The binder covered a largely helical patch on a bacterial EthD domain-containing protein, where nonpolar side chains lie beside charged ones.

Target sequence: MIKTIGLLTRKDDWTHEQFMKHWVEVHAPLAHAVPGLRRYVQNHIKGERTRADIPATEVAIDGIAELWFDDQAALEAAAQTPEMKALHADGAKFIGRIRSYVIDEKTVIG

Starting design, an 81-residue minibinder: DEEAEESLEIVLSALERKDPGLAREARRLRREKEESGEKSIREIAKEVIRLAMELVRKSGLSEEDKRFALKLFQYFLDELN

This is the structural model for those sequences.
């Protein structure tokens, strides 16, 4: 399997609560339509933890999306579907900033 | 009307993945409405999506499957209004 993570920041004129509500109630059902999406996890950020020895980054995050596909080909195929286009179009209504990563998971403790 | 056709196909494909029999019924209505020539594709899409929602409500699908399907279908119905 291949995994992607999206770091999501709400639009300026949205509250964090409005972002979380739309994400789970409106956006999540759209993900069910995407062919080849094997697992989708929404990480709703409830709070922030800090360390005294390492300064926090300046970037504010409202949510972290995790998506799994069988392989790179499945990810690329899904990206071309009208279902994924609809998901992204809805995302643009409430997401103000995004940064996404392709992840190589290393399970250290199972 | 590309938006209406895409929305309808997303709904019908999702219904097919849940229950191919229900999807066949919804696609049959689509064909009947298109062959009559009396309505636009946007009007037909709305009617077929409403039928798809009713078929899901009356189906034997799990409550979780019904909840997600109805929210998905309502989303596209609202986009066409």
């Amino acid at each position: 399997m291949i995994k992607t993570i999206g770091l999501l920041t709400r639009k300026d004129d949205w509250t964090h609560e409005q972002f979380m509500k739309h994400w789970v109630e409106v956006h999540a059902p759209l993900a069910h339509a995407v062919p080849g999406l094997r697992r989708y996890v929404q990480n709703h950020i409830k709070g922030e933890r800090t360390r005294a020895d390492i300064p926090a980054t300046e970037v504010a995050i409202d949510g972290i999306a995790e998506l799994w596909f069988d392989d790179q080909a499945a990810l690329e195929a899904a990206a071309q579907t009208p279902e994924m286009k609809a998901l992204h179009a809805d995302g643009a209504k409430f997401i103000g900033r995004i940064r996404s990563y392709v992840i190589d998971e290393k399970t250290v403790i199972g | 009307d590309e938006e209406a056709e895409e929305s309808l196909e997303i709904v019908l494909s999702a219904l097919e993945r849940k229950d191919p029999g229900l999807a066949r019924e919804a696609r049959r209505l689509r064909r009947e409405k298109e062959e009559s020539g009396e309505k636009s594709i946007r009007e037909i899409a709305k009617e077929v999506i409403r039928l798809a929602m009713e078929l899901v409500r009356k189906s034997g699908l799990s409550e979780e499957d019904k909840r997600f399907a109805l929210k998905l279908f309502q989303y596209f119905l609202d986009e066409l209004n």

One side of the patch held the target's V26, P29, L30, H32 and A33, and the other its P82, E83, A86, D90 and K93. The binder met them with its first and fourth helices. All structures and effects here came from computer predictions, and none was confirmed by experiment.

Each candidate was made from the current lead, initially the starting design, and compared with it. Edited positions are always the binder's.

## Candidate 1

I10→L with R17→Q gave a large predicted loss. On the first helix, I10 had rested against the target's P82 and E83, while R17 hydrogen-bonded to the backbone of target A33. Leucine branches differently and glutamine is shorter and uncharged, but the complex could not be modelled reliably enough to show which mattered.

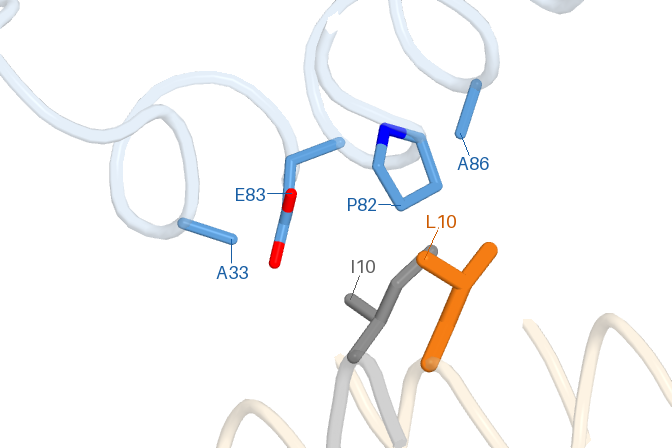
I10→L near target P82 and E83, with the old side chain gray, the new one orange and target residues blue. These views use one predicted model apiece and draw its polar contacts as dashes; the description keeps to bonds found in a majority of the models.

## Candidate 2

I10→M, F76→S and E79→Q were predicted to weaken binding sharply, leaving no dependable pose. On the fourth helix, F76 had covered the target's L30 and A86, and E79 had formed a salt bridge with target K93. Losing both the ring and the charge may have compounded the change at position 10.

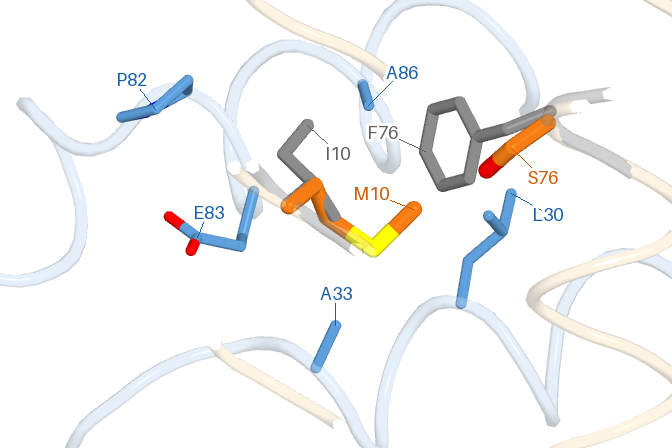
I10→M and F76→S, overlaid on the earlier pose, near target L30, P82, E83 and A86.

## Candidate 3

L72→M and F76→Y brought a steep predicted loss. Both original side chains had touched the target's L30, with L72 also reaching target A33. Tyrosine's hydroxyl may have suited this nonpolar spot poorly, though the uncertain model could not separate the edits.

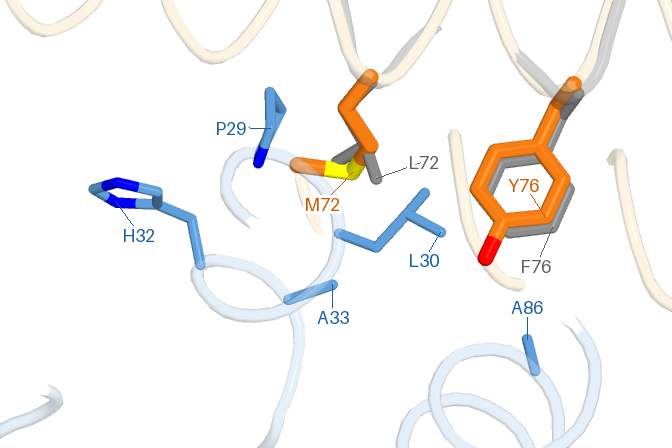
L72→M and F76→Y near target L30, A33 and A86.

## Candidate 4

Pairing I10→M with F68→M was predicted to weaken binding greatly. F68 had laid its ring against the target's P29 and H32. Flexible methionines may have replaced two firmer shapes poorly, but no trustworthy arrangement emerged to check this.

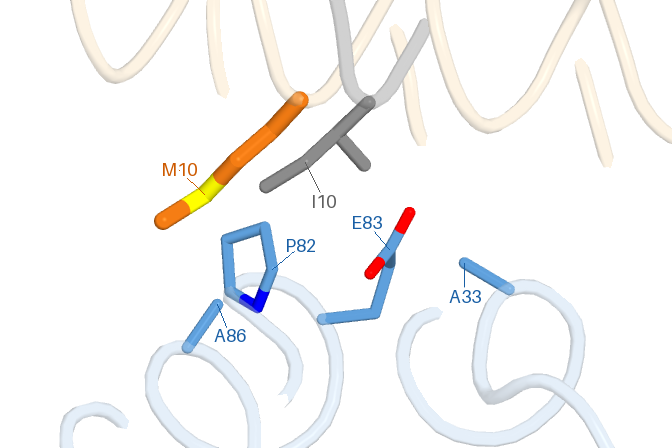
I10→M near target P82 and E83.

## Candidate 5

For R17→S with Y75→F, the predicted loss was large and the binder's placement unclear. Y75 had packed against the target's V26, L30 and D90 and hydrogen-bonded to its K93. Phenylalanine lacks the hydroxyl and serine lacks arginine's reach, so two hydrogen bonds were probably forfeited together.

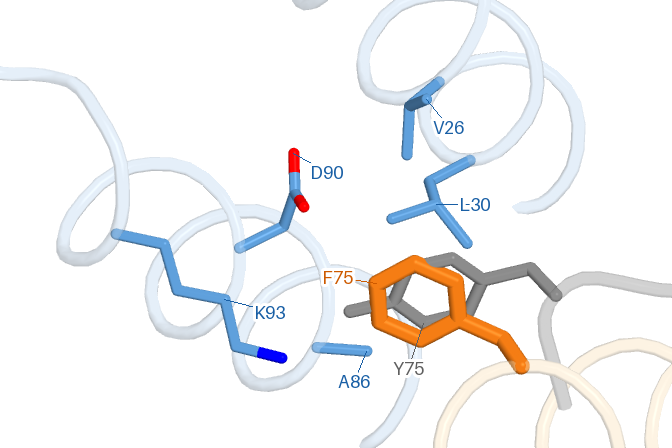
Y75→F near target V26, L30, D90 and K93.

## Candidate 6

F68→M and L72→A produced a heavy predicted loss, without a credible pose. These positions, a helical turn apart, had covered the target's P29, H32, L30 and A33. Removing a ring and cutting leucine back to a methyl group plausibly left that stretch underpacked.

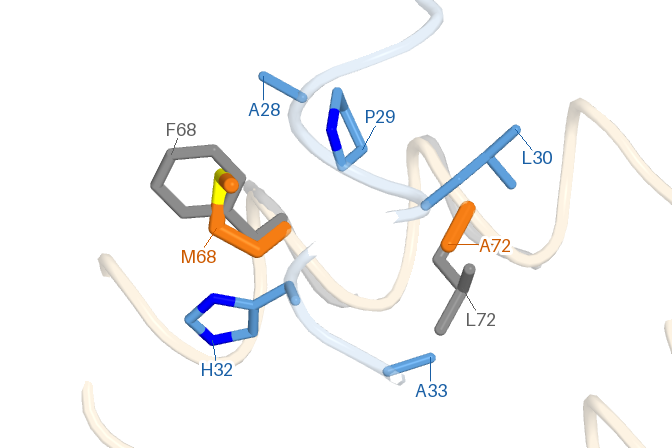
F68→M and L72→A near target P29, L30, H32 and A33.

## Candidate 7

R17→I, L72→V and Y75→I were together predicted to weaken binding severely. The new contacts could not be established. None of these side chains can hydrogen-bond to the target's A33 or K93, and all branch close to the backbone, which limits their reach.

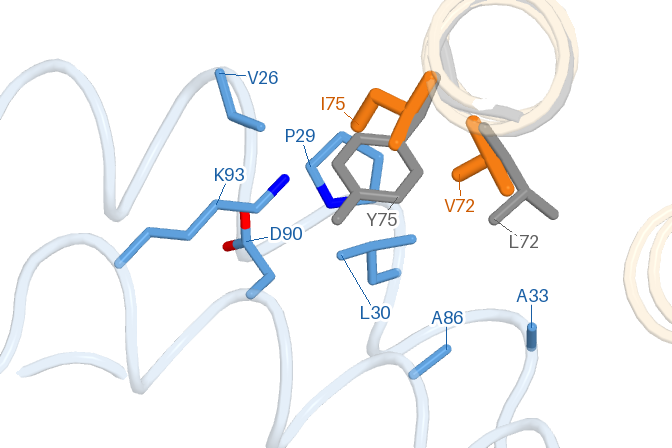
Y75→I and L72→V, superimposed on the earlier pose, near target V26, L30, A33 and K93.

## Candidate 8

A large predicted loss followed F76→A and E79→Y. Alanine could hardly span the target's L30 and A86, and tyrosine offered no negative charge to target K93. These were inferences from chemistry, since the docking was unreliable.

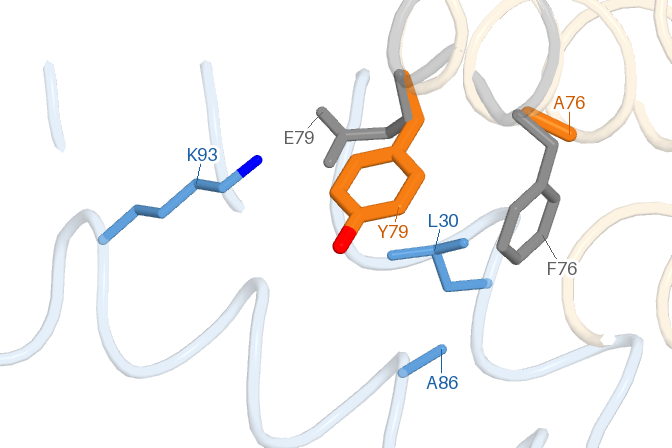
F76→A and E79→Y, placed on the earlier pose, near target L30, A86 and K93.

## Candidate 9

S13→A, F76→I and E79→M were predicted to weaken binding substantially. S13 had only grazed the target's E83, so the missing ring at 76 and charge at 79 seemed likelier causes. No convincing pose was available to confirm this.

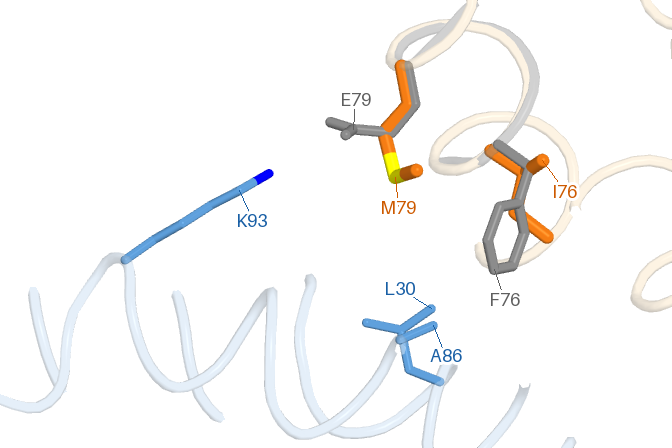
F76→I and E79→M, overlaid on the earlier pose, near target L30, A86 and K93.

## Candidate 10

F68→Y with K71→A gave a predicted gain. Tyrosine kept the ring's contacts with the target's P29 and H32 and added target A28, while alanine still touched P29 as lysine had. Broader coverage by the ring may have helped, although neither edit was tried alone. Both passed into the current lead.

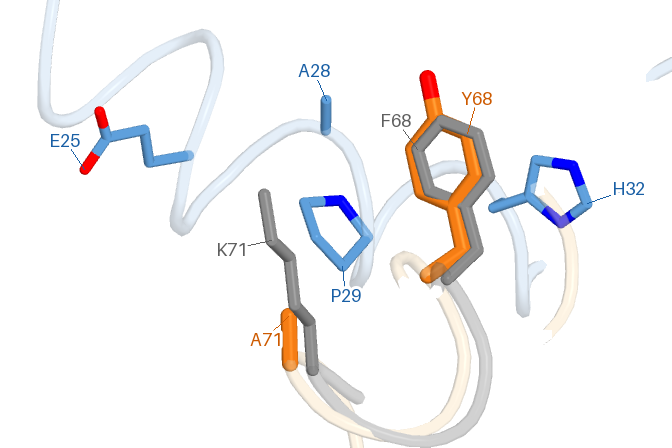
F68→Y and K71→A near target A28, P29 and H32.

## Candidate 11

E6→M, I10→M and Y75→Q led to a pronounced predicted loss, with the pose in doubt. E6 had touched the target's P82 and formed a salt bridge with its K85, which methionine cannot do. Glutamine at 75 could still hydrogen-bond but had no ring to cover target V26 and L30.

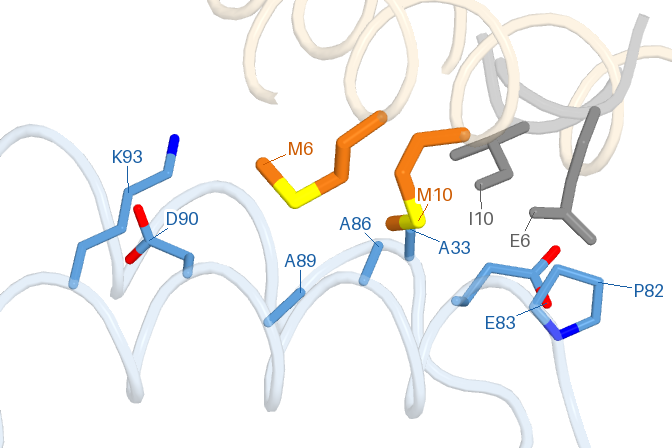
I10→M and E6→M near target P82, E83 and A86.

## Candidate 12

L72→F and E79→R were predicted to weaken binding considerably. In the current lead, L72 had touched the target's P29, L30 and A33; phenylalanine missed P29. Arginine at 79 lost the salt bridge to target K93, as expected between like charges. Elsewhere, binder E6 left target P82, and a new salt bridge from binder R17 to target E83 evidently did not compensate.

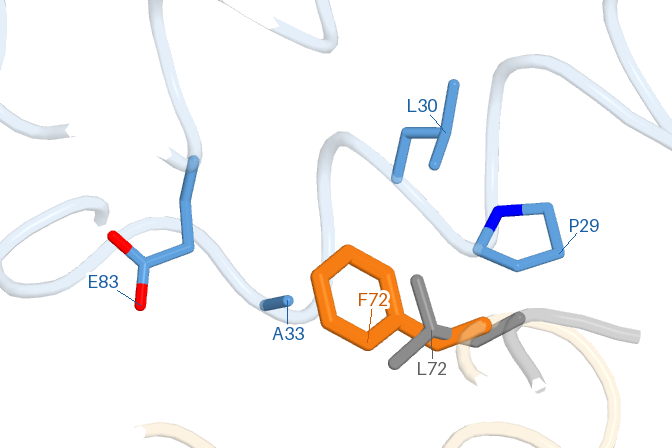
L72→F near target P29, L30 and A33.

## Candidate 13

With E6→P, I10→V and A71→Q, the predicted loss was severe and no pose was reliable. Proline removed the charge facing the target's K85 and may have disturbed the first helix, while valine offered less surface to target P82 and E83. Glutamine's effect beside target P29 remained unknown.

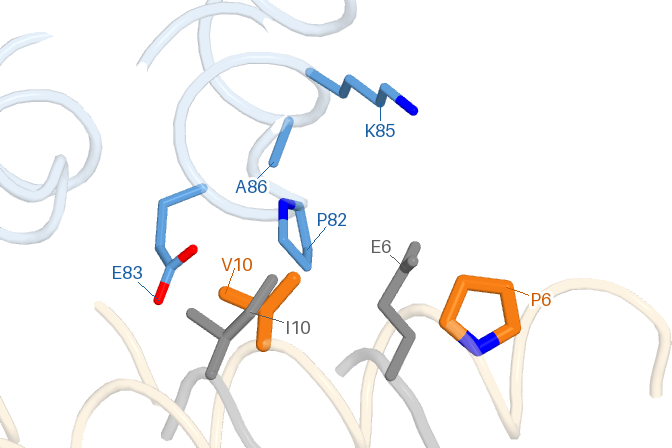
I10→V and E6→P near target P82, E83 and K85.

## Candidate 14

Y68→L and E79→H were predicted to weaken binding markedly. Leucine retained only the target's H32, giving up its A28 and P29. Histidine made no lasting contact where glutamate had paired with target K93. Both changes could have contributed, one through lost packing and the other through lost charge.

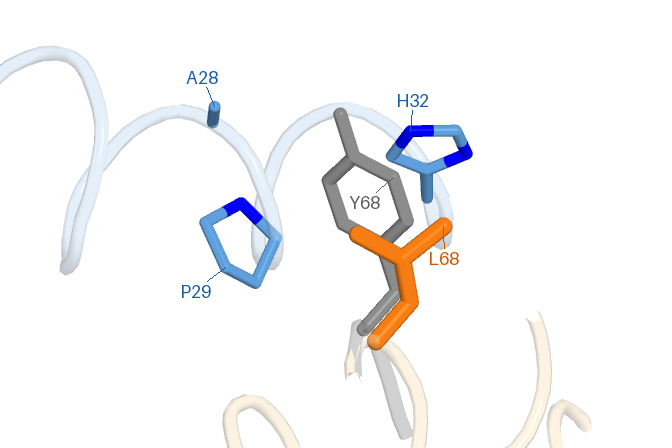
Y68→L near target A28, P29 and H32.

## Candidate 15

L72→E with Y75→H caused a major predicted loss and left the binding arrangement unresolved. Glutamate brought charge to a position facing the target's nonpolar P29, L30 and A33, where burying it would probably be costly. Histidine also offered a smaller, more polar ring to target V26 and L30.

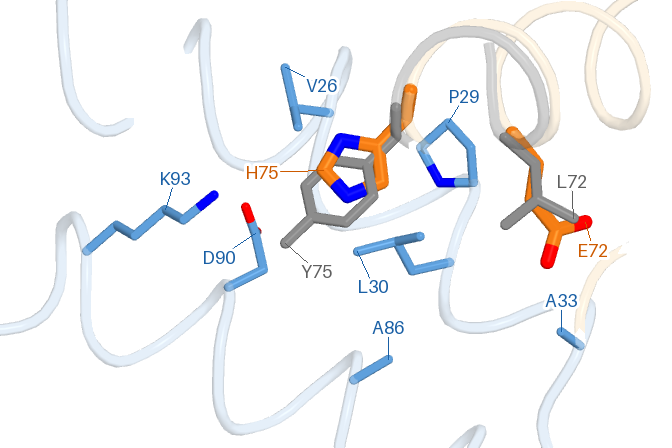
Y75→H and L72→E near target V26, P29, L30 and A33.

## Candidate 16

Y68→S and L72→I were predicted to weaken binding drastically. Serine was probably too small to cover the target's A28, P29 and H32, and isoleucine altered the shape facing target L30. The model was too uncertain to apportion the loss.

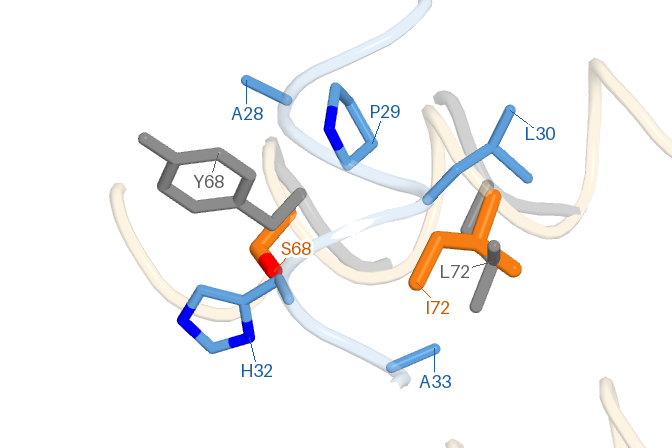
L72→I and Y68→S, set on the earlier pose, near target A28, P29, L30 and H32.

## Candidate 17

K18→R and Y75→I resulted in a large predicted loss. Position 18 merely brushed the target's H32 before and after. Isoleucine at 75 kept target V26 and L30 but lost D90 and the hydrogen bond to K93, and binder F76 slipped off target A86. This suggested that tyrosine's value lay in joining both sides of the patch.

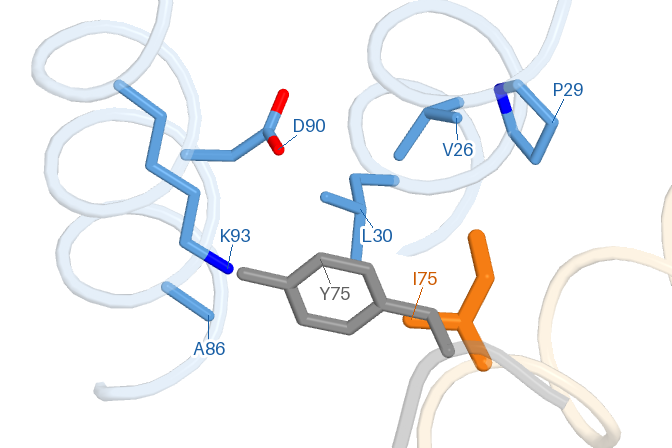
Y75→I near target V26, L30, D90 and K93.

## Candidate 18

A14→N, A71→R and L72→M were predicted to strengthen binding. Asparagine lightly touched the target's A33, where alanine had made no steady contact, and arginine stayed against target P29. Methionine kept target P29 and A33 but lost L30, while binder R17 gained a salt bridge to target E83.

That bridge may have helped, though it had not rescued candidate 12. Likewise, L72→M had accompanied a predicted loss in candidate 3, so its effect may have depended on the other edits. All three changes entered the current lead.

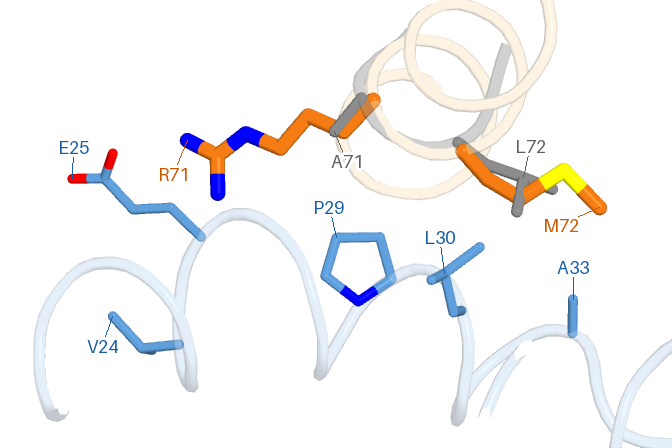
L72→M and A71→R near target P29, L30 and A33.

## Candidate 19

L15→M with D78→N yielded a predicted gain. Neither position held a steady contact with the target before or after, but binder M72 regained target L30. A small shift in the helices was possible, although the contacts did not reveal how these edits acted. Both were kept.

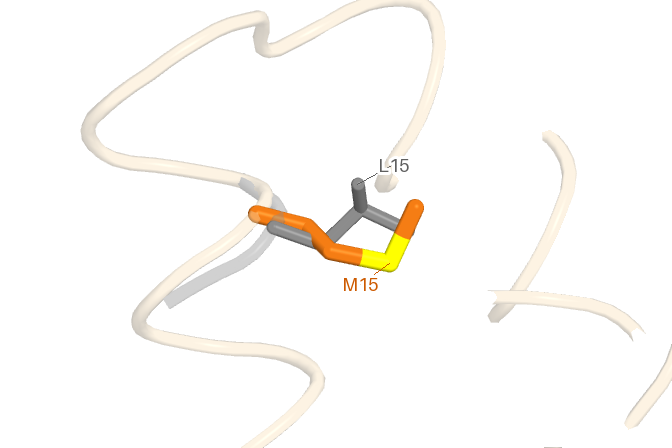
L15→M, with no target residue close enough to be drawn.

## What the target wants from a binder

Candidate 19 was the best design overall, with a confidently modelled interface and a large predicted gain over the start. Its net edits were A14→N, L15→M, F68→Y, K71→R, L72→M and D78→N.

Final sequence: DEEAEESLEIVLSNMERKDPGLAREARRLRREKEESGEKSIREIAKEVIRLAMELVRKSGLSEEDKRYALRMFQYFLNELN

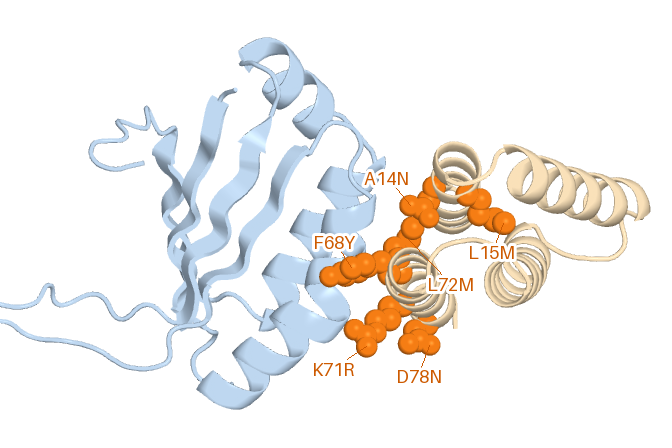
The final complex, with the target pale blue, the binder pale orange and side chains that differ from the start as orange spheres.

Because edits always came in groups, preferences at single positions remained inferences. On the binder's fourth helix, the predictions favored an aromatic ring at 68 over target A28, P29 and H32, and a nonpolar leucine or methionine at 72 over target P29, L30 and A33. They also favored Y75 linking target V26 and L30 to D90 and K93, F76 covering target L30 and A86, and a negative charge at 79 facing target K93. Position 71 accepted short or long side chains against target P29.

On the first helix, the predictions favored keeping E6 and I10 against target P82, and a long, positive R17, which finished against target P35 and paired with target E83. They argued against shrinking the aromatic side chains, burying charge at 72, losing the hydroxyl at 75, and neutralizing or reversing the charge at 79.